# Designing an antibody against a ZapB helix

An aspartate sits midway along the helical site on ZapB, a cell division protein from Nitrosomonadales, with leucines and an arginine on one side and glutamines and further acids on the other. The binder is an antibody Fv. All structures here are predicted, and every effect on binding is a computed judgment of the modelled interface, not a measurement.

Target sequence: MQAELDRLENKITQLVQLNTRLREENHHLRQELAQALDQGQQCSEKIDRVKLRLEQLLEKLPEEPK

Starting design: VH: QVQLKQSGPGLVQPGGSLSITCTVSGFIMSKYAFHWVRQSPGKGLEWLGVIWIDGSSDYNTPFTSRLSINKDNSKSQVFFKMNSLQSNDTAIYYCARQYNNYGAPMDYWGQGTLVTVSA VL: DIQMTQSPVILSVSPGERVSFSCRASQSIYIYLHWYQQRTNGSPRLLIKYASILHSGIPSRFSGSGSGTDFTLSINSVESEDIADYYCQQADSLPLTFGAGTKLELK

Numbering runs sequentially along each chain, not by an antibody scheme. Binder residues carry VH or VL, and all others belong to the target. Each design is made from the best so far, the incumbent, and compared with it.

## CDR-H3 and its neighbors

What happens with VH Tyr32 to Arg, VH Tyr99 to Leu and VH Asp107 to Leu? VH Tyr32 hydrogen-bonds to Glu45, VH Tyr99 rests against Gln41 and bonds to Ser44, and VH Asp107 bonds to Gln41 near Glu45. The design ranks far worse and has no reliable pose. Leucines cannot replace those polar bonds, a possible cause, though the edits cannot be separated.

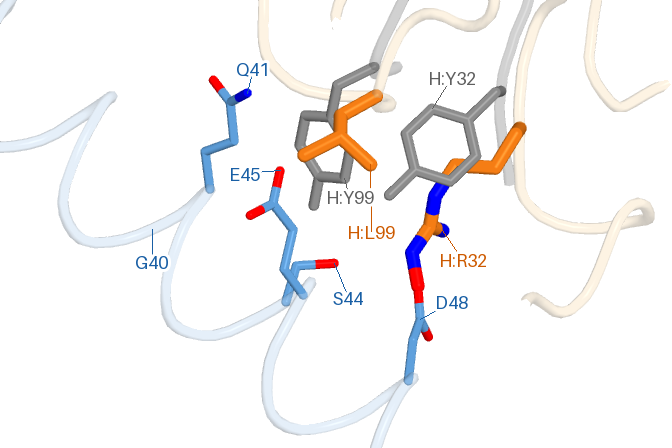
VH Tyr99 to Leu and VH Tyr32 to Arg, with old side chains gray, new ones orange, and target residues including Gln41, Ser44 and Glu45 blue. These views use one predicted model apiece and draw its polar contacts as dashes; only those that persist from model to model count as bonds in the text.

How do VL Ser52 to Asn and VL Ile53 to Leu fare? The serine has no steady contact, while the isoleucine lies against Ala34, Gln35 and Asp38. Predicted binding is tighter, and this becomes the incumbent. VL Asn52 grazes Gln31, and VL Leu53 keeps Gln35 and Asp38. Elsewhere, VL Tyr32 gains a hydrogen bond to Arg30 and VL Ser67 one to His27, so a small shift of VL may explain the gain.

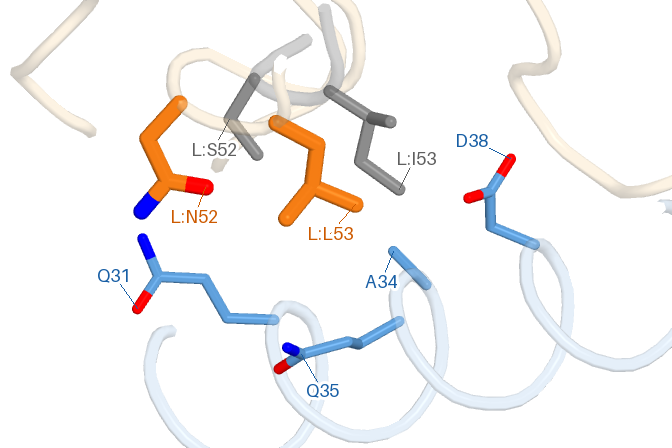
VL Ile53 to Leu and VL Ser52 to Asn beside Gln31, Ala34, Gln35 and Asp38.

What about VH Pro105 to Ala and VH Met106 to Leu, where neither old residue steadily touches the target? The design ranks better, and both edits carry forward. The new residues make no contact either, but VH Tyr99 trades Ser44 for hydrogen bonds to the side chain and backbone of Asp38. VH Tyr32 gains a bond to Gln41, while VH Asn101 releases Leu37. The edits probably let CDR-H3 settle differently.

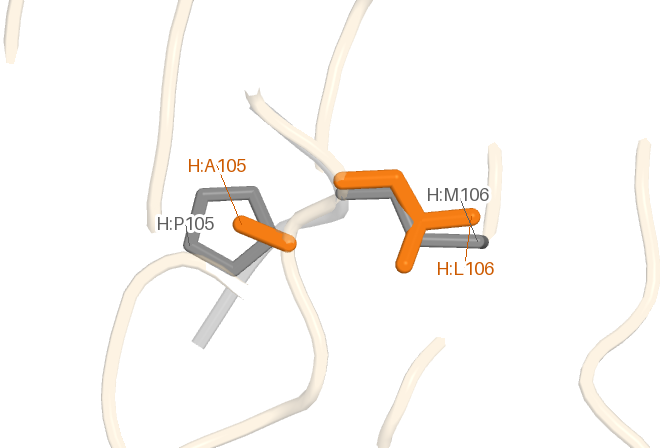
VH Pro105 to Ala and VH Met106 to Leu, with no target residue near enough to draw.

## The rim and the middle of the site

Do VH Asp58 to Ser and VL Ser93 to Glu matter, given that both positions lack steady contacts? The ranking barely moves, and the incumbent stays. Neither replacement reaches the target, so the altered charges probably lie too far away to count.

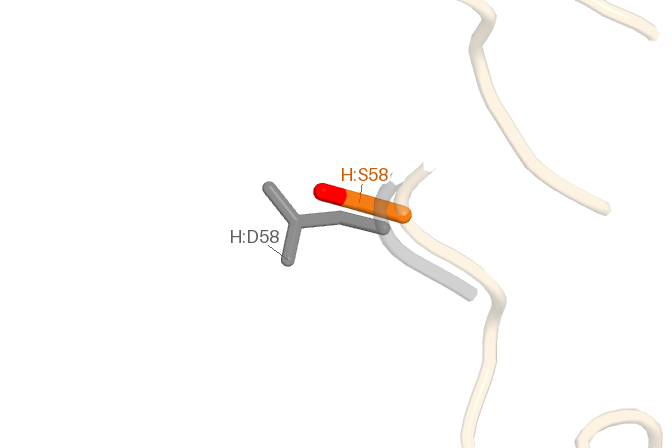
VH Asp58 to Ser, with no target residue in range.

What follows from VH Tyr99 to Phe with VL Leu53 to Glu? The tyrosine lies against Asp38 and Gln41 and hydrogen-bonds to both, and the leucine covers Ala34, Gln35 and Asp38. This is a far poorer predicted binder, without a dependable pose. Phenylalanine lacks the hydroxyl that can bond to Asp38, and glutamate brings negative charge toward that same acid. Either could be responsible.

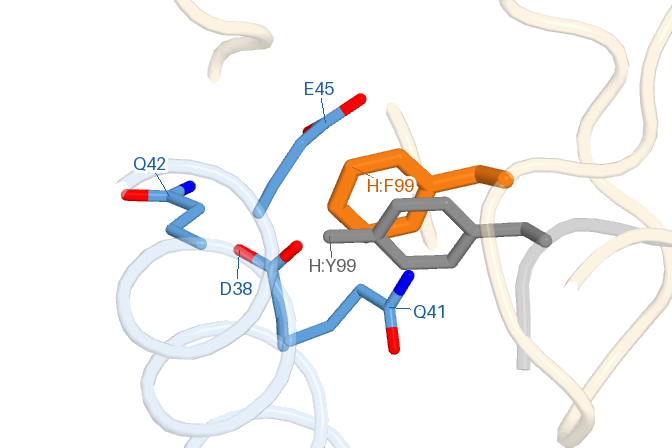
VH Tyr99 to Phe near Asp38, Gln41, Gln42 and Glu45.

Where do VH Leu106 to Phe, VL Asn52 to Ser and VL Leu96 to Ala lead? Of the old residues, only the asparagine reaches the target, brushing Gln31. Predicted binding is essentially unchanged, so the edits are dropped. Serine brushes Gln31 too, and the others remain out of contact, suggesting some freedom at these positions.

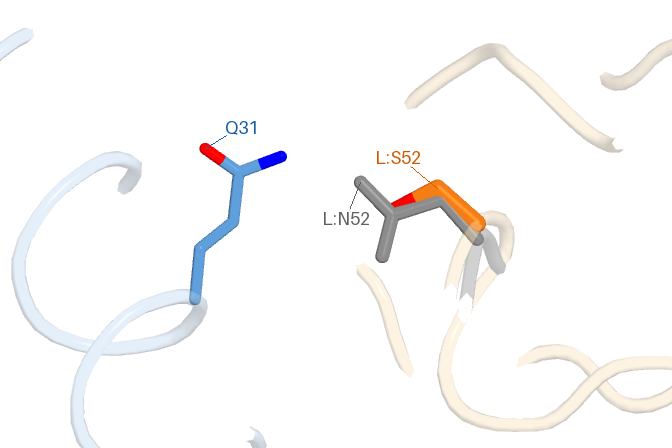
VL Asn52 to Ser beside Gln31.

## The leucine patch and the acidic stretch

How does the interface take VH Gly26 to Val, VH Ile28 to Arg and VH Tyr102 to Val? The glycine skims Leu52, the isoleucine sits against Asp48, and the tyrosine spans Leu33, Ala34 and Leu37. The design is predicted to bind much more weakly. VH Val26 still only skims Leu52, VH Arg28 forms a salt bridge with Glu55 but approaches the like-charged Lys51, and VH Val102 reaches only Leu37. Lost hydrophobic cover and repulsion may both contribute.

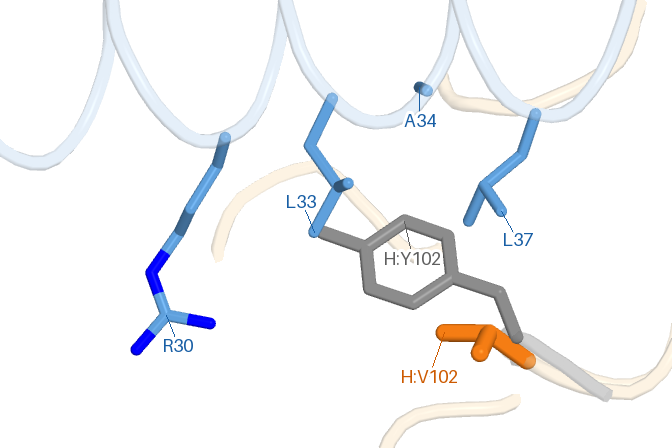
VH Tyr102 to Val facing Arg30, Leu33, Ala34 and Leu37.

Suppose VH Asp107 to Ser joins two reversions, VL Asn52 to Ser and VL Leu53 to Ile: what then? The aspartate lies near Glu45, the asparagine grazes Gln31, and the leucine meets Ala34, Gln35 and Asp38. The design ranks level with the incumbent and is not kept. Both serines are out of contact, and isoleucine covers what leucine did. Relief of repulsion from Glu45 might offset undoing the earlier VL gain, or all three effects may be small.

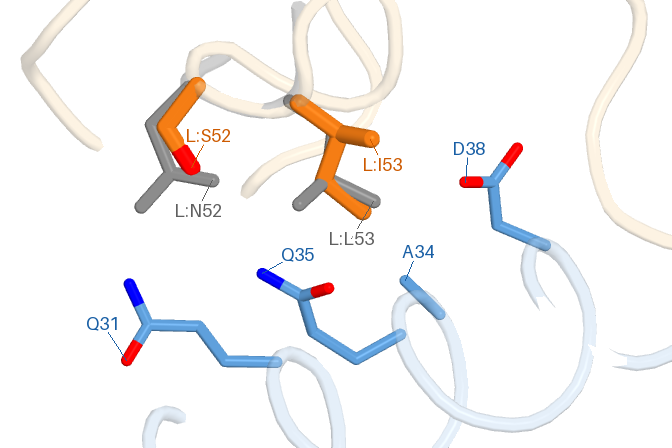
VL Leu53 to Ile and VL Asn52 to Ser near Gln31, Ala34, Gln35 and Asp38.

What comes of VH Tyr99 to His, VH Asp107 to Tyr and VL Asn52 to His? The old residues respectively engage Asp38 and Gln41, neighbor Glu45, and brush Gln31. The ranking falls sharply, and no trustworthy pose emerges. Histidine can hydrogen-bond but is shorter than tyrosine, so it may miss Asp38. Added bulk at the other positions could also interfere.

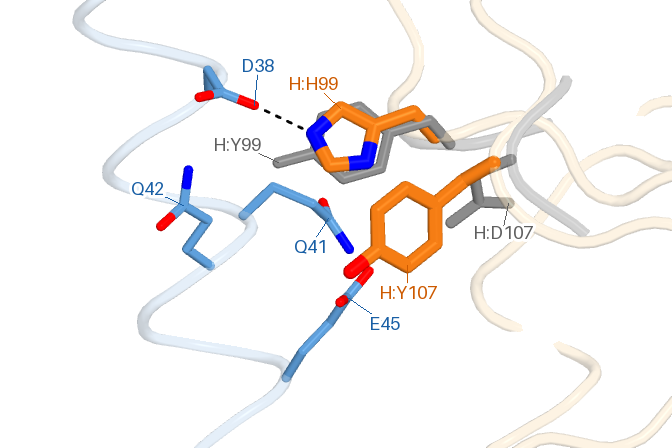
VH Tyr99 to His and VH Asp107 to Tyr near Asp38, Gln41, Gln42 and Glu45.

And VH Tyr102 to Thr with VH Asp107 to Glu? The tyrosine covers Leu33, Ala34 and Leu37, and the aspartate sits close to Glu45. A much poorer predicted binder results. Glutamate preserves the like-charge pairing, while threonine, like valine before it, holds only Leu37. That shared loss suggests the patch needs a large side chain, although neither edit at VH 102 was made alone.

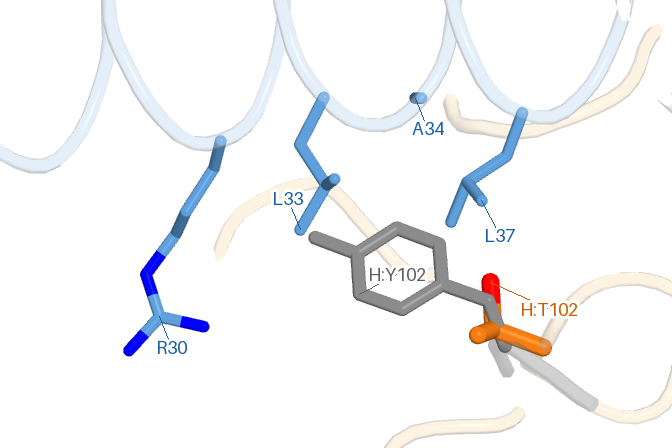
VH Tyr102 to Thr facing Arg30, Leu33, Ala34 and Leu37.

## Charges around the interface

What do VH Ile53 to Glu and VL Ser93 to Glu do, at positions with no steady contact? The design ranks about the same, leaving the incumbent in place. Neither glutamate engages the target. VH Tyr102 gains a hydrogen bond to the Arg30 backbone while VH Lys31 approaches Lys51, and these shifts may be minor or may cancel.

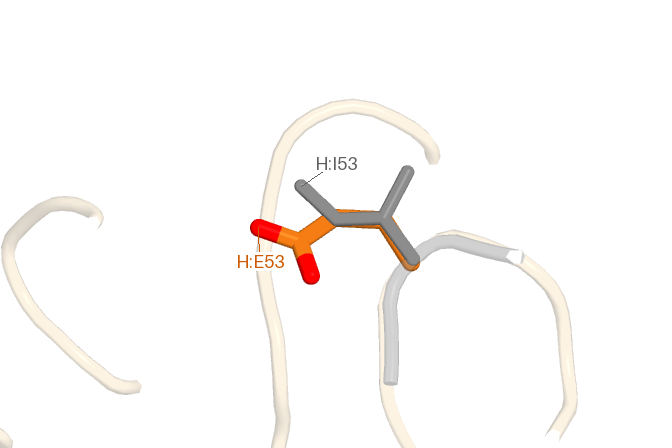
VH Ile53 to Glu, with no target residue close enough to show.

How about VH Asp58 to Ser, VH Gly103 to Lys and VH Asp107 to Ser? The first two positions have no steady contact, and the third places an acid near Glu45. This design is predicted to bind more tightly and takes over as incumbent. None of the new residues touches the target steadily, and VH Tyr102 and VL Leu53 slip off Ala34. Removing acids and adding a lysine plausibly suits this acidic stretch. Both serines appeared earlier in neutral designs, but with other partners, so the lysine cannot take sole credit.

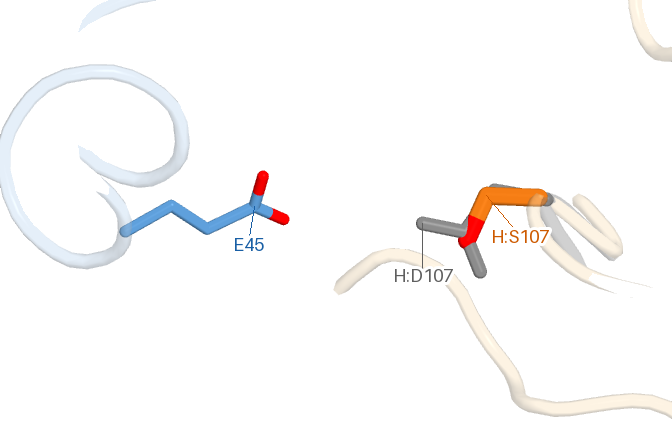
VH Asp107 to Ser beside Glu45.

What is the effect of VH Tyr32 to Val with VL Lys49 to Glu? The tyrosine hydrogen-bonds to Gln41, and the lysine, a framework residue, forms a salt bridge with Asp38. Predicted binding is far weaker, and the pose becomes uncertain. Valine's side chain cannot hydrogen-bond, and glutamate would turn attraction to Asp38 into repulsion. Both may matter.

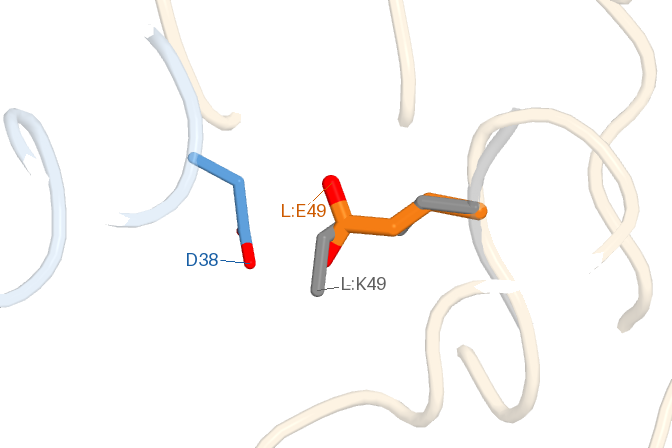
VL Lys49 to Glu beside Asp38, with the variant laid onto the earlier design's pose.

## CDR-L1 and the VH loops

Where does VH Tyr99 to Asn with VL Ile31 to Trp land? The tyrosine holds Asp38 and Gln41, and the isoleucine nestles against Arg30 and Gln31. It ranks far below the incumbent, with no convincing pose. Tryptophan may crowd its neighbors, but every design replacing VH Tyr99 has fared this way. That suggests a need for both ring and hydroxyl, though other edits always came along.

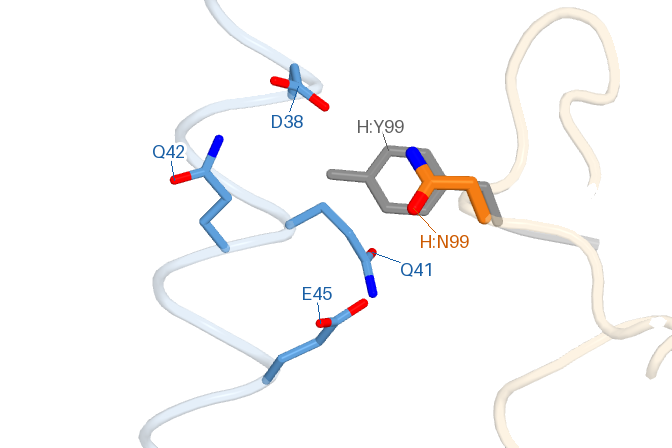
VH Tyr99 to Asn near Asp38, Gln41, Gln42 and Glu45.

What of VH Ile28 to Tyr, VH Lys31 to Val and VL Tyr32 to Val? The isoleucine touches Asp48, the lysine forms a salt bridge with it, and the tyrosine lies along Arg30 and bonds to it. The design is a poorer predicted binder. VH Tyr28 spreads over Asp48, Lys51 and Leu52 and bonds to Glu55, and VH Tyr102 regains Ala34, but both valines lose contact. The added packing apparently fails to repay the lost polar pairings.

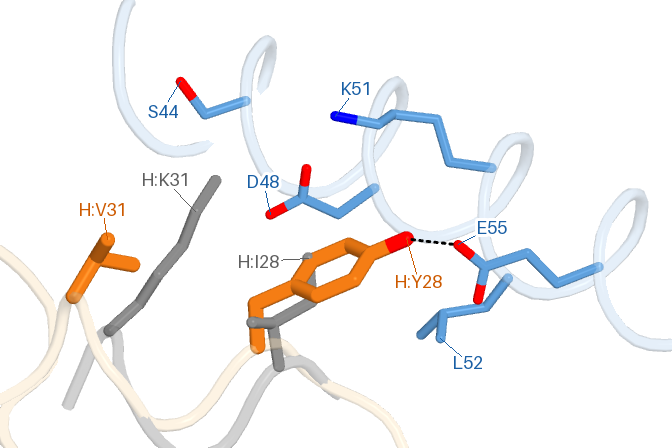
VH Ile28 to Tyr and VH Lys31 to Val near Asp48, Lys51, Leu52 and Glu55.

How does Arg30 respond to VL Tyr30 to His and VL Tyr32 to Asn? Both tyrosines lie against it, and VL Tyr32 also hydrogen-bonds to it. The ranking holds steady, so the incumbent remains. VL Asn32 loses contact, but VL His30 both touches Arg30 and bonds to it, perhaps taking over that role.

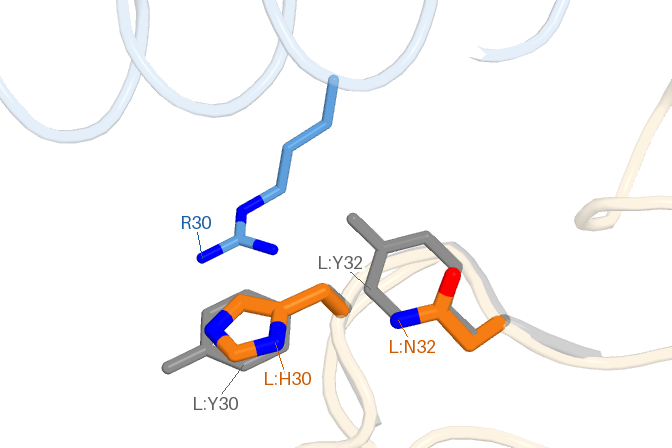
VL Tyr30 to His and VL Tyr32 to Asn beside Arg30.

## What this target wants

The best design carries Ser58, Lys103, Ala105, Leu106 and Ser107 in VH, and Asn52 and Leu53 in VL. It ranks far better than the start, and its predicted interface is moderately confident.

Final design: VH: QVQLKQSGPGLVQPGGSLSITCTVSGFIMSKYAFHWVRQSPGKGLEWLGVIWIDGSSSYNTPFTSRLSINKDNSKSQVFFKMNSLQSNDTAIYYCARQYNNYKAALSYWGQGTLVTVSA VL: DIQMTQSPVILSVSPGERVSFSCRASQSIYIYLHWYQQRTNGSPRLLIKYANLLHSGIPSRFSGSGSGTDFTLSINSVESEDIADYYCQQADSLPLTFGAGTKLELK

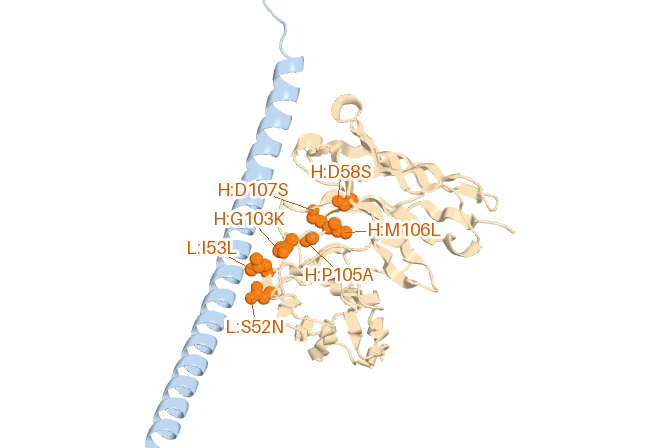
The whole final complex, with the target pale blue, the binder pale orange and side chains that differ from the start as orange spheres.

With the caution that edits always came in groups, the predictions favor surrounding Asp38 with a tyrosine at VH 99, a lysine at VL 49, and leucine or isoleucine at VL 53. They favor a large aromatic at VH 102 over Leu33 and Leu37, and a tyrosine at VH 32 bonding to Gln41. The best design also pairs VH Arg97 with Glu45 and VH Lys31 with Asp48, while Arg30 appears content with a ring and a hydrogen bond from VL 30 or VL 32.

Gains come from the edges and the supporting residues of CDR-H3, including a small neutral residue at VH 107 alongside a more positive VH. The predictions argue against acids facing Asp38 or Glu45, small residues at VH 102, and any tested substitute for VH Tyr99.